Editing a helical minibinder against a bacterial HD domain protein

A methionine lay among the leucines and isoleucines of a largely helical surface on the target, a bacterial HD domain-containing protein. A 74-residue minibinder was modelled against this surface.

Target sequence: MVATRQSHQHDKAGDFFSRVESLDLSQEKISLLNKAQQLCQTCNNSERQNTAIEMVEILVELNLDADSLATAYLTPYYLNDLVSIDAVEEHLGNHVAVLLTGVSQMA

Starting binder: MDRELVESFRKIAEFIIKAADRVADADIDPEELYDYLSSEIDEDLKESFEFFPVIFRNIVRNLLEELRRRRRRR

Structure prediction before any mutation:
């Protein structure tokens, strides 16, 4: 087995991909979640990524759309100023950016 | 801190599911349901619920539409 072992610290990327795969999601949802993960990949904080995945797992039980799942993933990063709303709009679209903006406005 | 976010979010989601299931046959629109939930939710969850107003309004709308689709009759 060879491979493209792109992650030398298999614990982070493996957790995301294996946990998302176990949710049995449509390709649209998987594709958007992958974009959200890539946007936050430089943060390299396993606790925050675990939180982000748990937020997604909660919303999967509600059978919600891809934009809501991506917003759930991005919430712990956005609240900690680790991702900008401009980057979110550029890579994930305006609807995700609007959902995230609503997350911060009541603070 | 992040753990508190997840726990509040899960409790709010469970609360929304129970309320939506009770009113799926009623003629209530998603904004009326959201306002009702905001008035009925436990005080300790209310700040979190209102902190995420756009996503929870979206959740309420999608869930109510899905439950009504499943209960369609006649």
């Amino acid at each position: 087995m060879v491979a493209t072992r792109q992650s030398h610290q298999h614990d982070k990327a493996g957790d995301f991909f294996s946990r998302v795969e176990s949710l049995d999601l449509s390709q649209e949802k998987i594709s958007l979640l992958n974009k959200a993960q890539q946007l936050c990949q430089t943060c390299n904080n396993s606790e925050r990524q675990n939180t982000a995945i748990e937020m997604v797992e909660i919303l999967v039980e509600l059978n919600l759309d891809a934009d809501s799942l991506a917003t759930a993933y991005l919430t712990p990063y956005y609240l900690n100023d680790l991702v900008s709303i401009d980057a979110v709009e550029e890579h994930l679209g305006n609807h995700v950016a609007v959902l995230l903006t609503g997350v911060s406005q009541m603070a | 801190m992040d753990r508190e976010l997840v726990e509040s979010f899960r409790k709010i989601a469970e609360f929304i599911i129970k309320a939506a299931d009770r009113v799926a046959d009623a003629d209530i629109d998603p904004e009326e349901l959201y306002d009702y939930l905001s008035s009925e939710i436990d005080e300790d969850l209310k700040e979190s619920f209102e902190f995420f107003p756009v996503i929870f309004r979206n959740i309420v709308r999608n869930l109510l539409e899905e439950l009504r689709r499943r209960r369609r009759r006649r």

All structures and effects on binding described here came from computational prediction, and none from an experiment.

The binder's first helix crossed that methionine, target Met55, while its third and fourth helices reached target residues including Leu79, Ser68 and Leu64. Each variant was built on the template, the best design so far, and compared with it. Edits always name binder residues.

The first edit was Glu66Leu, in the fourth helix, where the glutamate only grazed target Asn63. With this edit, the binder's predicted affinity was preserved. The leucine just brushed target Leu62 and Asn63, probably burying too little surface to matter, and was not kept.

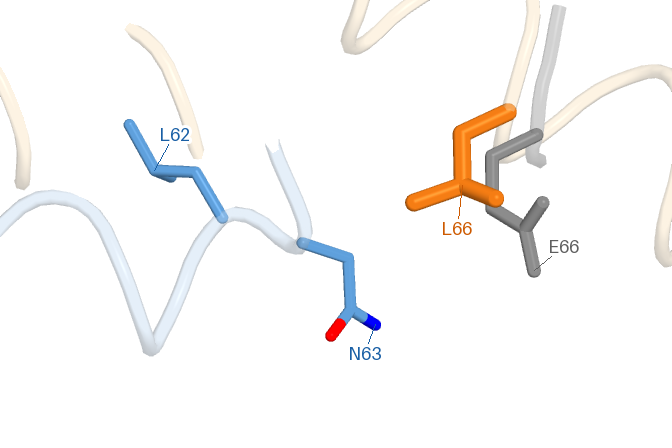
Glu66Leu beside target Leu62 and Asn63, with the old side chain gray, the new one orange and target residues blue. These views use one predicted model apiece and draw its polar contacts as dashes; some don't hold up in repeat predictions, and the text doesn't count them.

Phe51Leu changed a third-helix ring that rested on target Leu79, Val103 and Met106. Predicted binding stayed put. The leucine retained only Met106, while binder Ile59 picked up target Leu62. The ring seemed dispensable, but the template remained as it was.

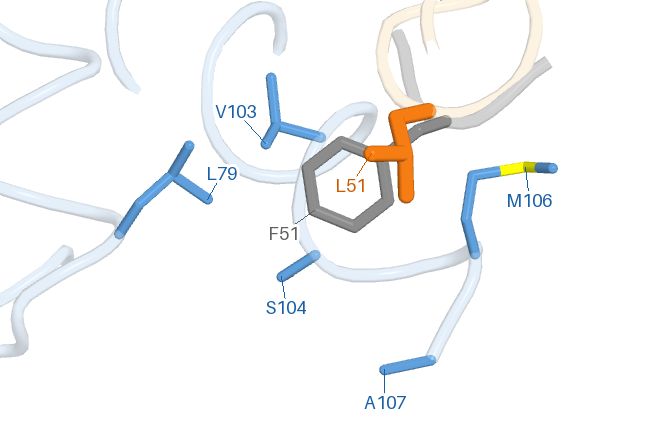
Phe51Leu with target Leu79, Val103 and Met106.

Pro53Ser replaced a fourth-helix proline that scarcely reached target Gly102. The variant matched the template in the prediction and was set aside. Serine found no lasting contact, and binder Asn62 came away from target Leu64.

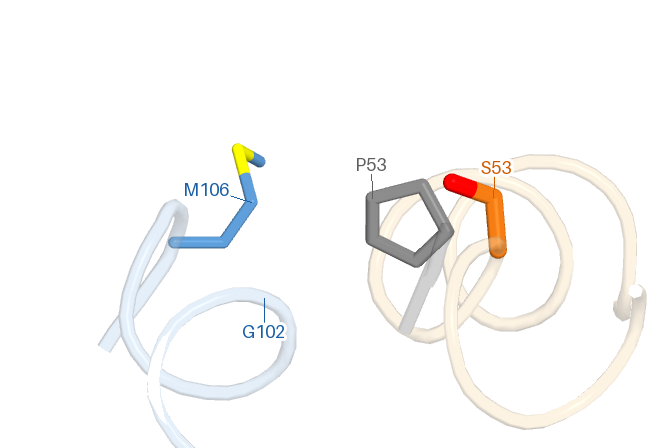
Pro53Ser near target Gly102 and Met106.

Pro53Thr put a branched side chain in place of the same proline, next to target Gly102. The computed result was a neutral change, so proline stayed. Threonine also had no steady partner, although binder Ile55 gained target Val103 and binder Asn62 hydrogen-bonded to target Asp65. Position 53 apparently contributed little directly.

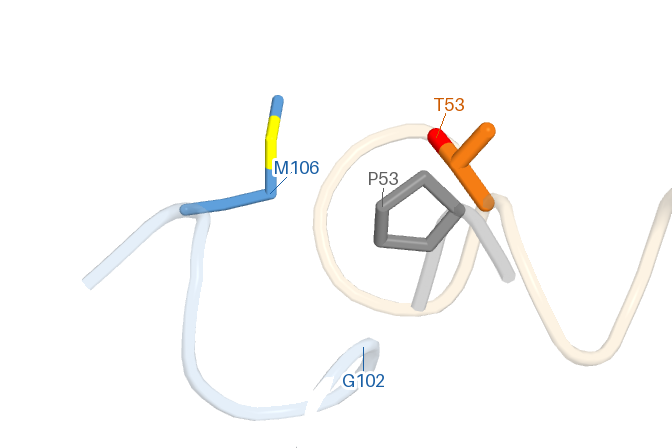
Pro53Thr near target Gly102 and Met106.

Asn62Gln lengthened a fourth-helix amide that lay against target Leu64. It was predicted to enhance binding, and the variant became the template. Glutamine kept Leu64, packed against target Asp65, and hydrogen-bonded to the Asp65 backbone and side chain and to target Ser68. Its extra methylene probably brought the amide within comfortable reach of these polar groups. Binder Leu5 and Val54 also gained target Thr75 and Val98, respectively.

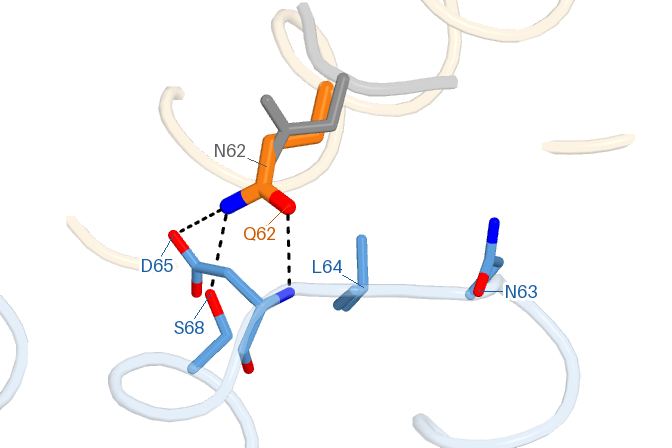
Asn62Gln with target Asn63, Leu64, Asp65 and Ser68.

Asp2Leu removed a first-helix charge that formed a salt bridge with target Arg48 and sat against target Thr51. Modelled affinity held level, and aspartate stayed. Leucine lay against target Glu47, Arg48 and Thr51, and binder Phe9 added target Ile58 and Leu59. Either the packing offset the lost bridge or the bridge was worth little.

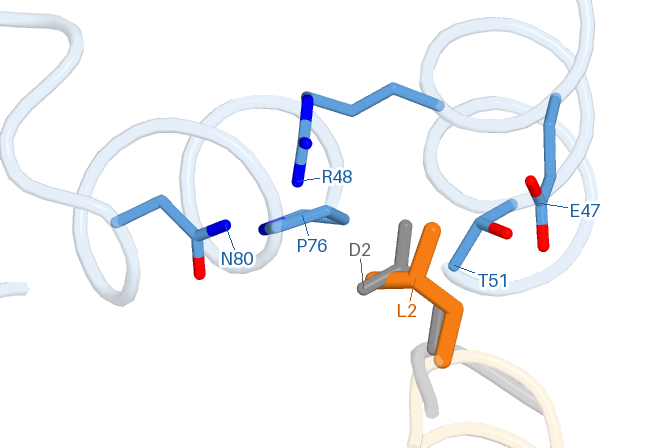
Asp2Leu with target Glu47, Arg48 and Thr51.

Glu50Arg reversed the charge of a third-helix residue with no persistent target contact. Binding was expected to stay the same, and the edit was dropped. Arginine found no partner either, which likely explains the indifference, though binder Phe9 gained target Leu59.

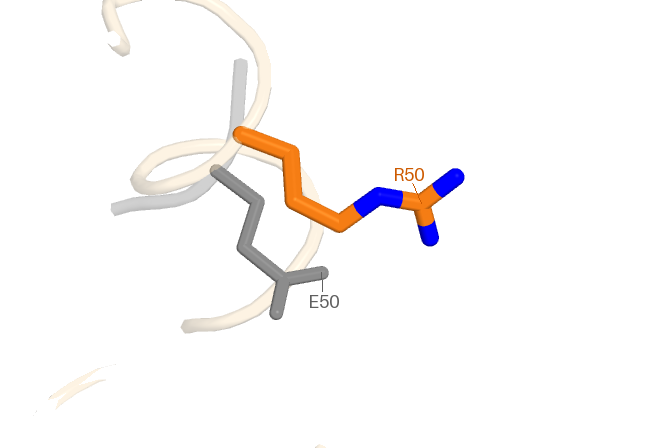
Glu50Arg, with no target residue close enough to draw.

Phe51Met exchanged the ring, which in this template touched target Leu79, for a flexible chain. This binder equalled the template in predicted affinity and did not replace it. Methionine reached Leu79 too, suggesting that the contact needed no aromatic ring.

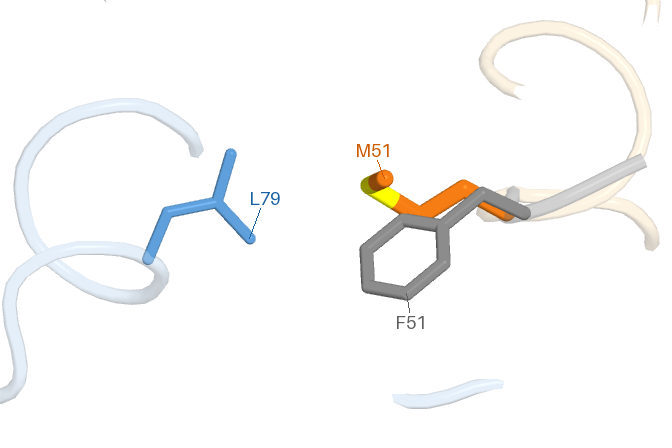
Phe51Met beside target Leu79.

Phe9Gly removed the first-helix side chain that lay on target Met55. The prediction was a large setback, and the edit was rejected. The binder could no longer be placed on the target with confidence, so no new contacts could be read. Losing the ring probably left a hydrophobic gap, and glycine may also have loosened the helix.

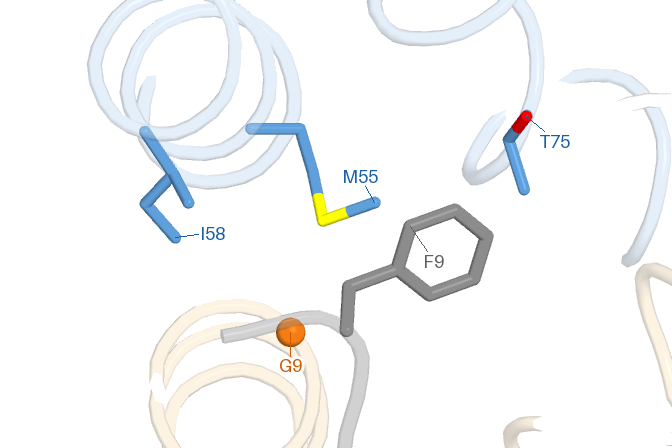
Phe9Gly with target Met55, Ile58 and Thr75.

Ile59Leu moved a branch point in a fourth-helix side chain that packed against target Leu59 and Leu64. It was computed to reduce binding, so isoleucine stayed. The new leucine kept target Leu64 but traded target Leu59 for Leu62. Binder Phe9 gained target Leu59, while binder Leu5, Val54 and Gln62 lost packing with target Thr75, Val98 and Asp65, respectively. As the two side chains are equal in size, shape was the likely cause.

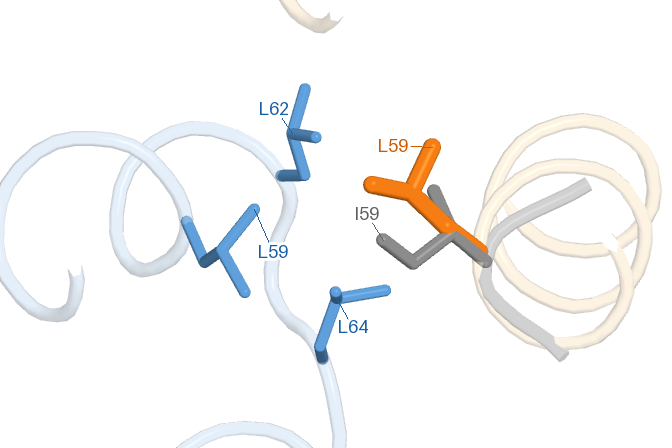
Ile59Leu among target Leu59, Leu62 and Leu64.

Glu66Leu was tried again, now with Gln62 in place and the glutamate still at the fringe of target Asn63. Predicted affinity was maintained, and the template stood. Leucine settled against Asn63 this time, but a polar neighbor presumably offered it little reward.

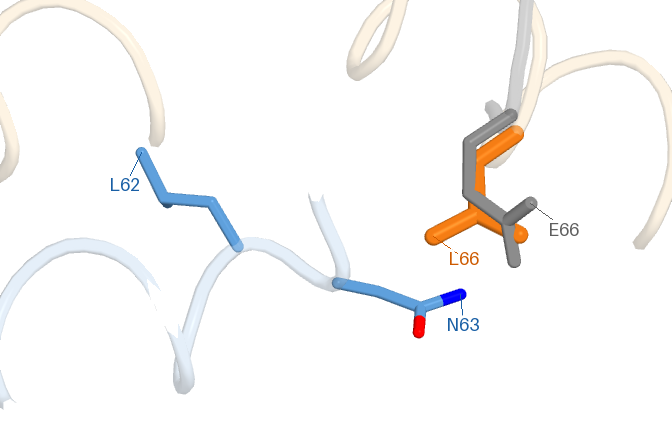
Glu66Leu beside target Leu62 and Asn63.

Ala13Pro altered a first-helix residue in faint contact with target Ile58 and Leu62. Modelled binding went down, and the variant was discarded. Proline packed on Ile58, and binder Phe9, Phe52 and Pro53 gained contacts. However, binder Val6 lost target Met55, binder Val54 lost target Val98, and binder Gln62 lost a hydrogen bond to target Asp65. Proline cannot donate a backbone hydrogen bond, so it may have distorted the helix and shifted the fit.

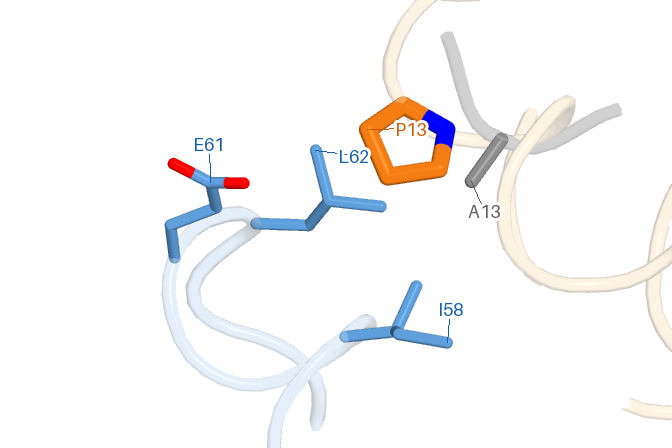
Ala13Pro with target Ile58, Glu61 and Leu62.

Leu5Tyr, Phe51Leu and Ile55Phe came together. In the first helix, Leu5 had touched target Met55, Thr75, Pro76 and Leu79. Binder Phe51 had touched target Leu79, and Ile55, in the fourth helix, target Thr71. The variant was predicted to outbind the template and took its place with all three edits.

Binder Tyr5 kept the old partners except Pro76, and binder Leu51 kept Leu79. Binder Phe55 spread across target Ser68, Thr71, Ala72 and Leu99, while binder Phe52 gained target Tyr78. The new rings may have filled the interface more completely, but no edit could be credited individually. Phe51Leu alone had been neutral on the starting design.

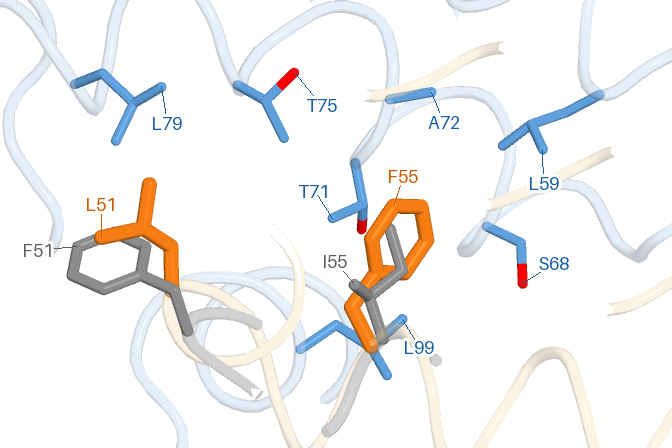
Ile55Phe and Phe51Leu with target Ser68, Thr71, Ala72, Leu79 and Leu99.

The next variant combined Leu51Gly, Phe55Leu and Leu63Val. Binder Leu51 had rested on target Leu79, and binder Phe55 on target Ser68, Thr71, Ala72 and Leu99. Leu63, in the fourth helix, had skimmed target Leu62 and Leu64. The predicted net effect was neutral, and none of these edits was kept.

Glycine had no steady contact, the new leucine held only Ser68 and Thr71, and valine packed on target Leu62. The salt bridge from binder Asp2 to target Arg48 also disappeared. The contacts did not explain why so many losses were tolerated, and the result cautioned against treating Phe55 as essential.

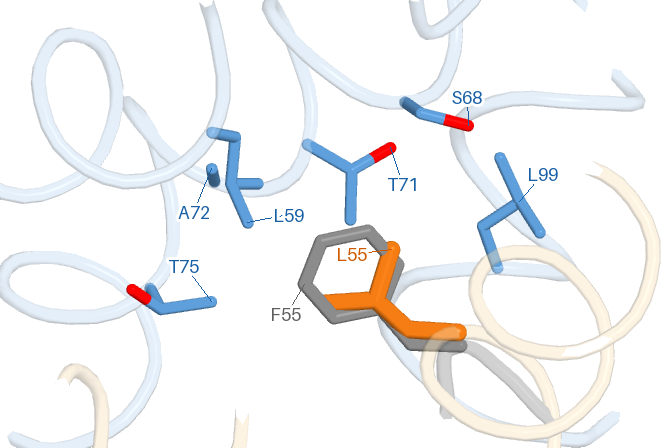
Phe55Leu with target Ser68, Thr71, Ala72 and Leu99.

Glu66Asn put a shorter, uncharged side chain where glutamate hovered near target Asn63. It was predicted to do nothing to binding and was left out. Asparagine hydrogen-bonded to the backbone of target Leu62 and Asn63, but such bonds at an interface's edge may merely replace bonds to water.

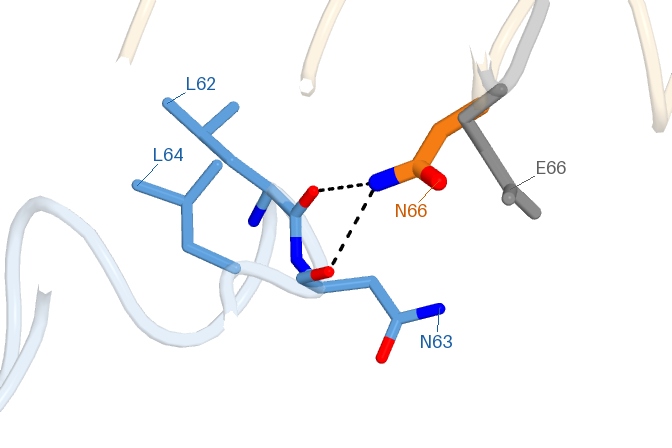
Glu66Asn with target Leu62, Asn63 and Leu64.

Asp2Asn neutralized the aspartate that paired with target Arg48 and touched target Thr51. Computed affinity was unchanged, as was the template. Asparagine kept Thr51 without the salt bridge. Together with Asp2Leu, this suggested that the charge pair added little.

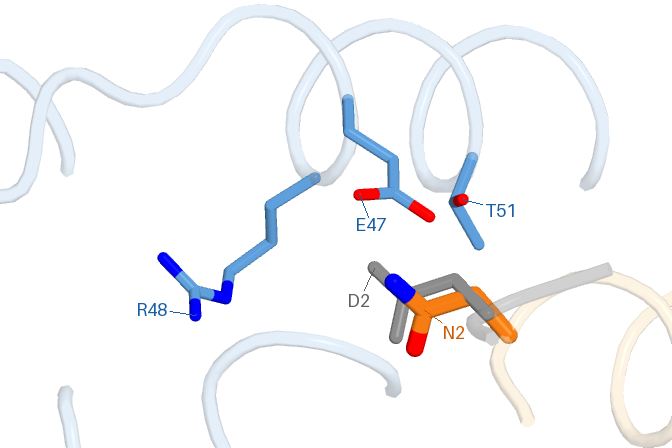
Asp2Asn with target Glu47, Arg48 and Thr51.

Met1Ser changed the binder's first residue, which lay ahead of the first helix and had no stable hold on the target. Predicted binding went up, and this variant became the template. Serine had no steady contact either, so the interface did not explain the gain. Serine often caps the start of a helix, which is a possible but untested reason.

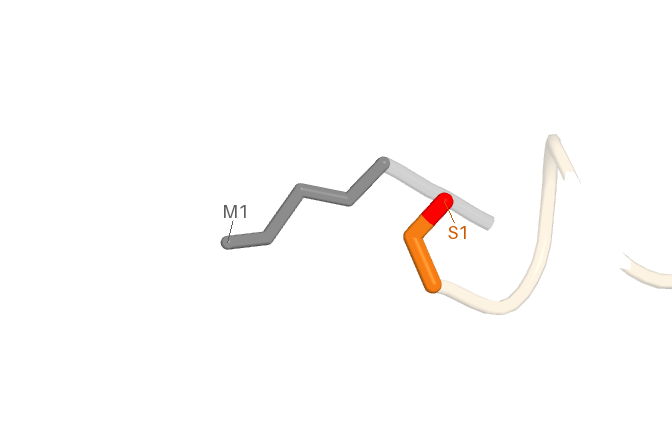
Met1Ser, with the old binder laid onto the new pose and no target residue close enough to draw.

Ser48Ala, Leu51Met and Glu66Asn were made together. Ser48, in the third helix, had no regular target partner, binder Leu51 touched target Leu79, and binder Glu66 now packed against and hydrogen-bonded to target Asn63. The variant was modelled as a match for the template and was not adopted. Alanine stayed clear of the target, methionine kept Leu79, and asparagine again bonded to the backbone of target Leu62 and Asn63. Similar contacts had probably just replaced one another.

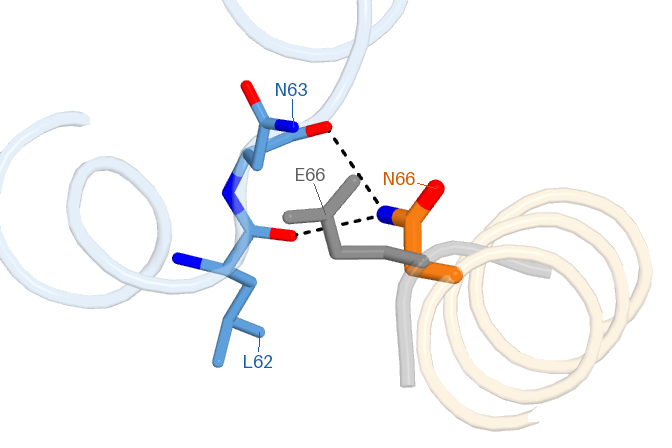
Glu66Asn beside target Leu62 and Asn63.

The best design overall was therefore the template carrying Met1Ser, Leu5Tyr, Phe51Leu, Ile55Phe and Asn62Gln. It was predicted to bind far better than the starting design, with a confidently modelled interface.

Final binder: SDREYVESFRKIAEFIIKAADRVADADIDPEELYDYLSSEIDEDLKESFELFPVFFRNIVRQLLEELRRRRRRR

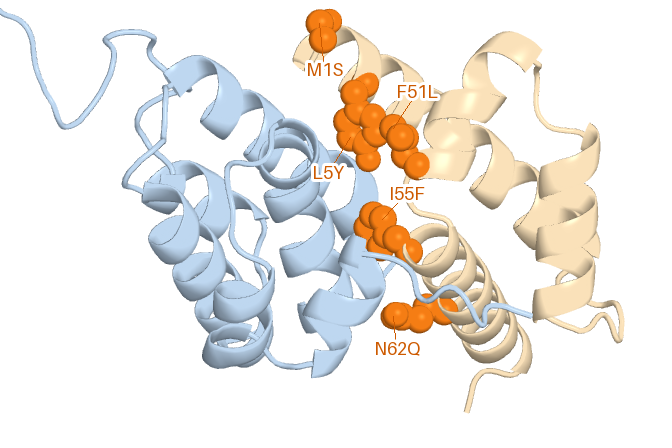
The final complex, with the target pale blue, the binder pale orange and side chains that differ from the start as orange spheres.

For this target, the predictions favored a well-fitted hydrophobic center with a polar anchor beside it. At the center, they favored binder Phe9 over target Met55, Ile58 and Leu59, and isoleucine rather than leucine at binder position 59, against target Leu59 and Leu64. The anchor was glutamine at binder position 62, long enough to hydrogen-bond with target Asp65 and Ser68.

Rings at binder positions 5 and 55, facing target Met55 and Thr75 and target Thr71 and Ala72 respectively, were favored as part of a combined change. Binder Phe52, Val54 and Asn58 extended the final interface across target Tyr78, Leu99 and Ser68, but were never edited. Serine was preferred to methionine at the binder's start, for reasons the contacts did not reveal.

Binder positions 2, 50, 51, 53 and 66 tolerated the substitutions tried, and new contacts at the rim brought no predicted gain. The changes to avoid were stripping the side chain from binder position 9, reshaping binder Ile59 into leucine, and putting proline into the first helix at position 13.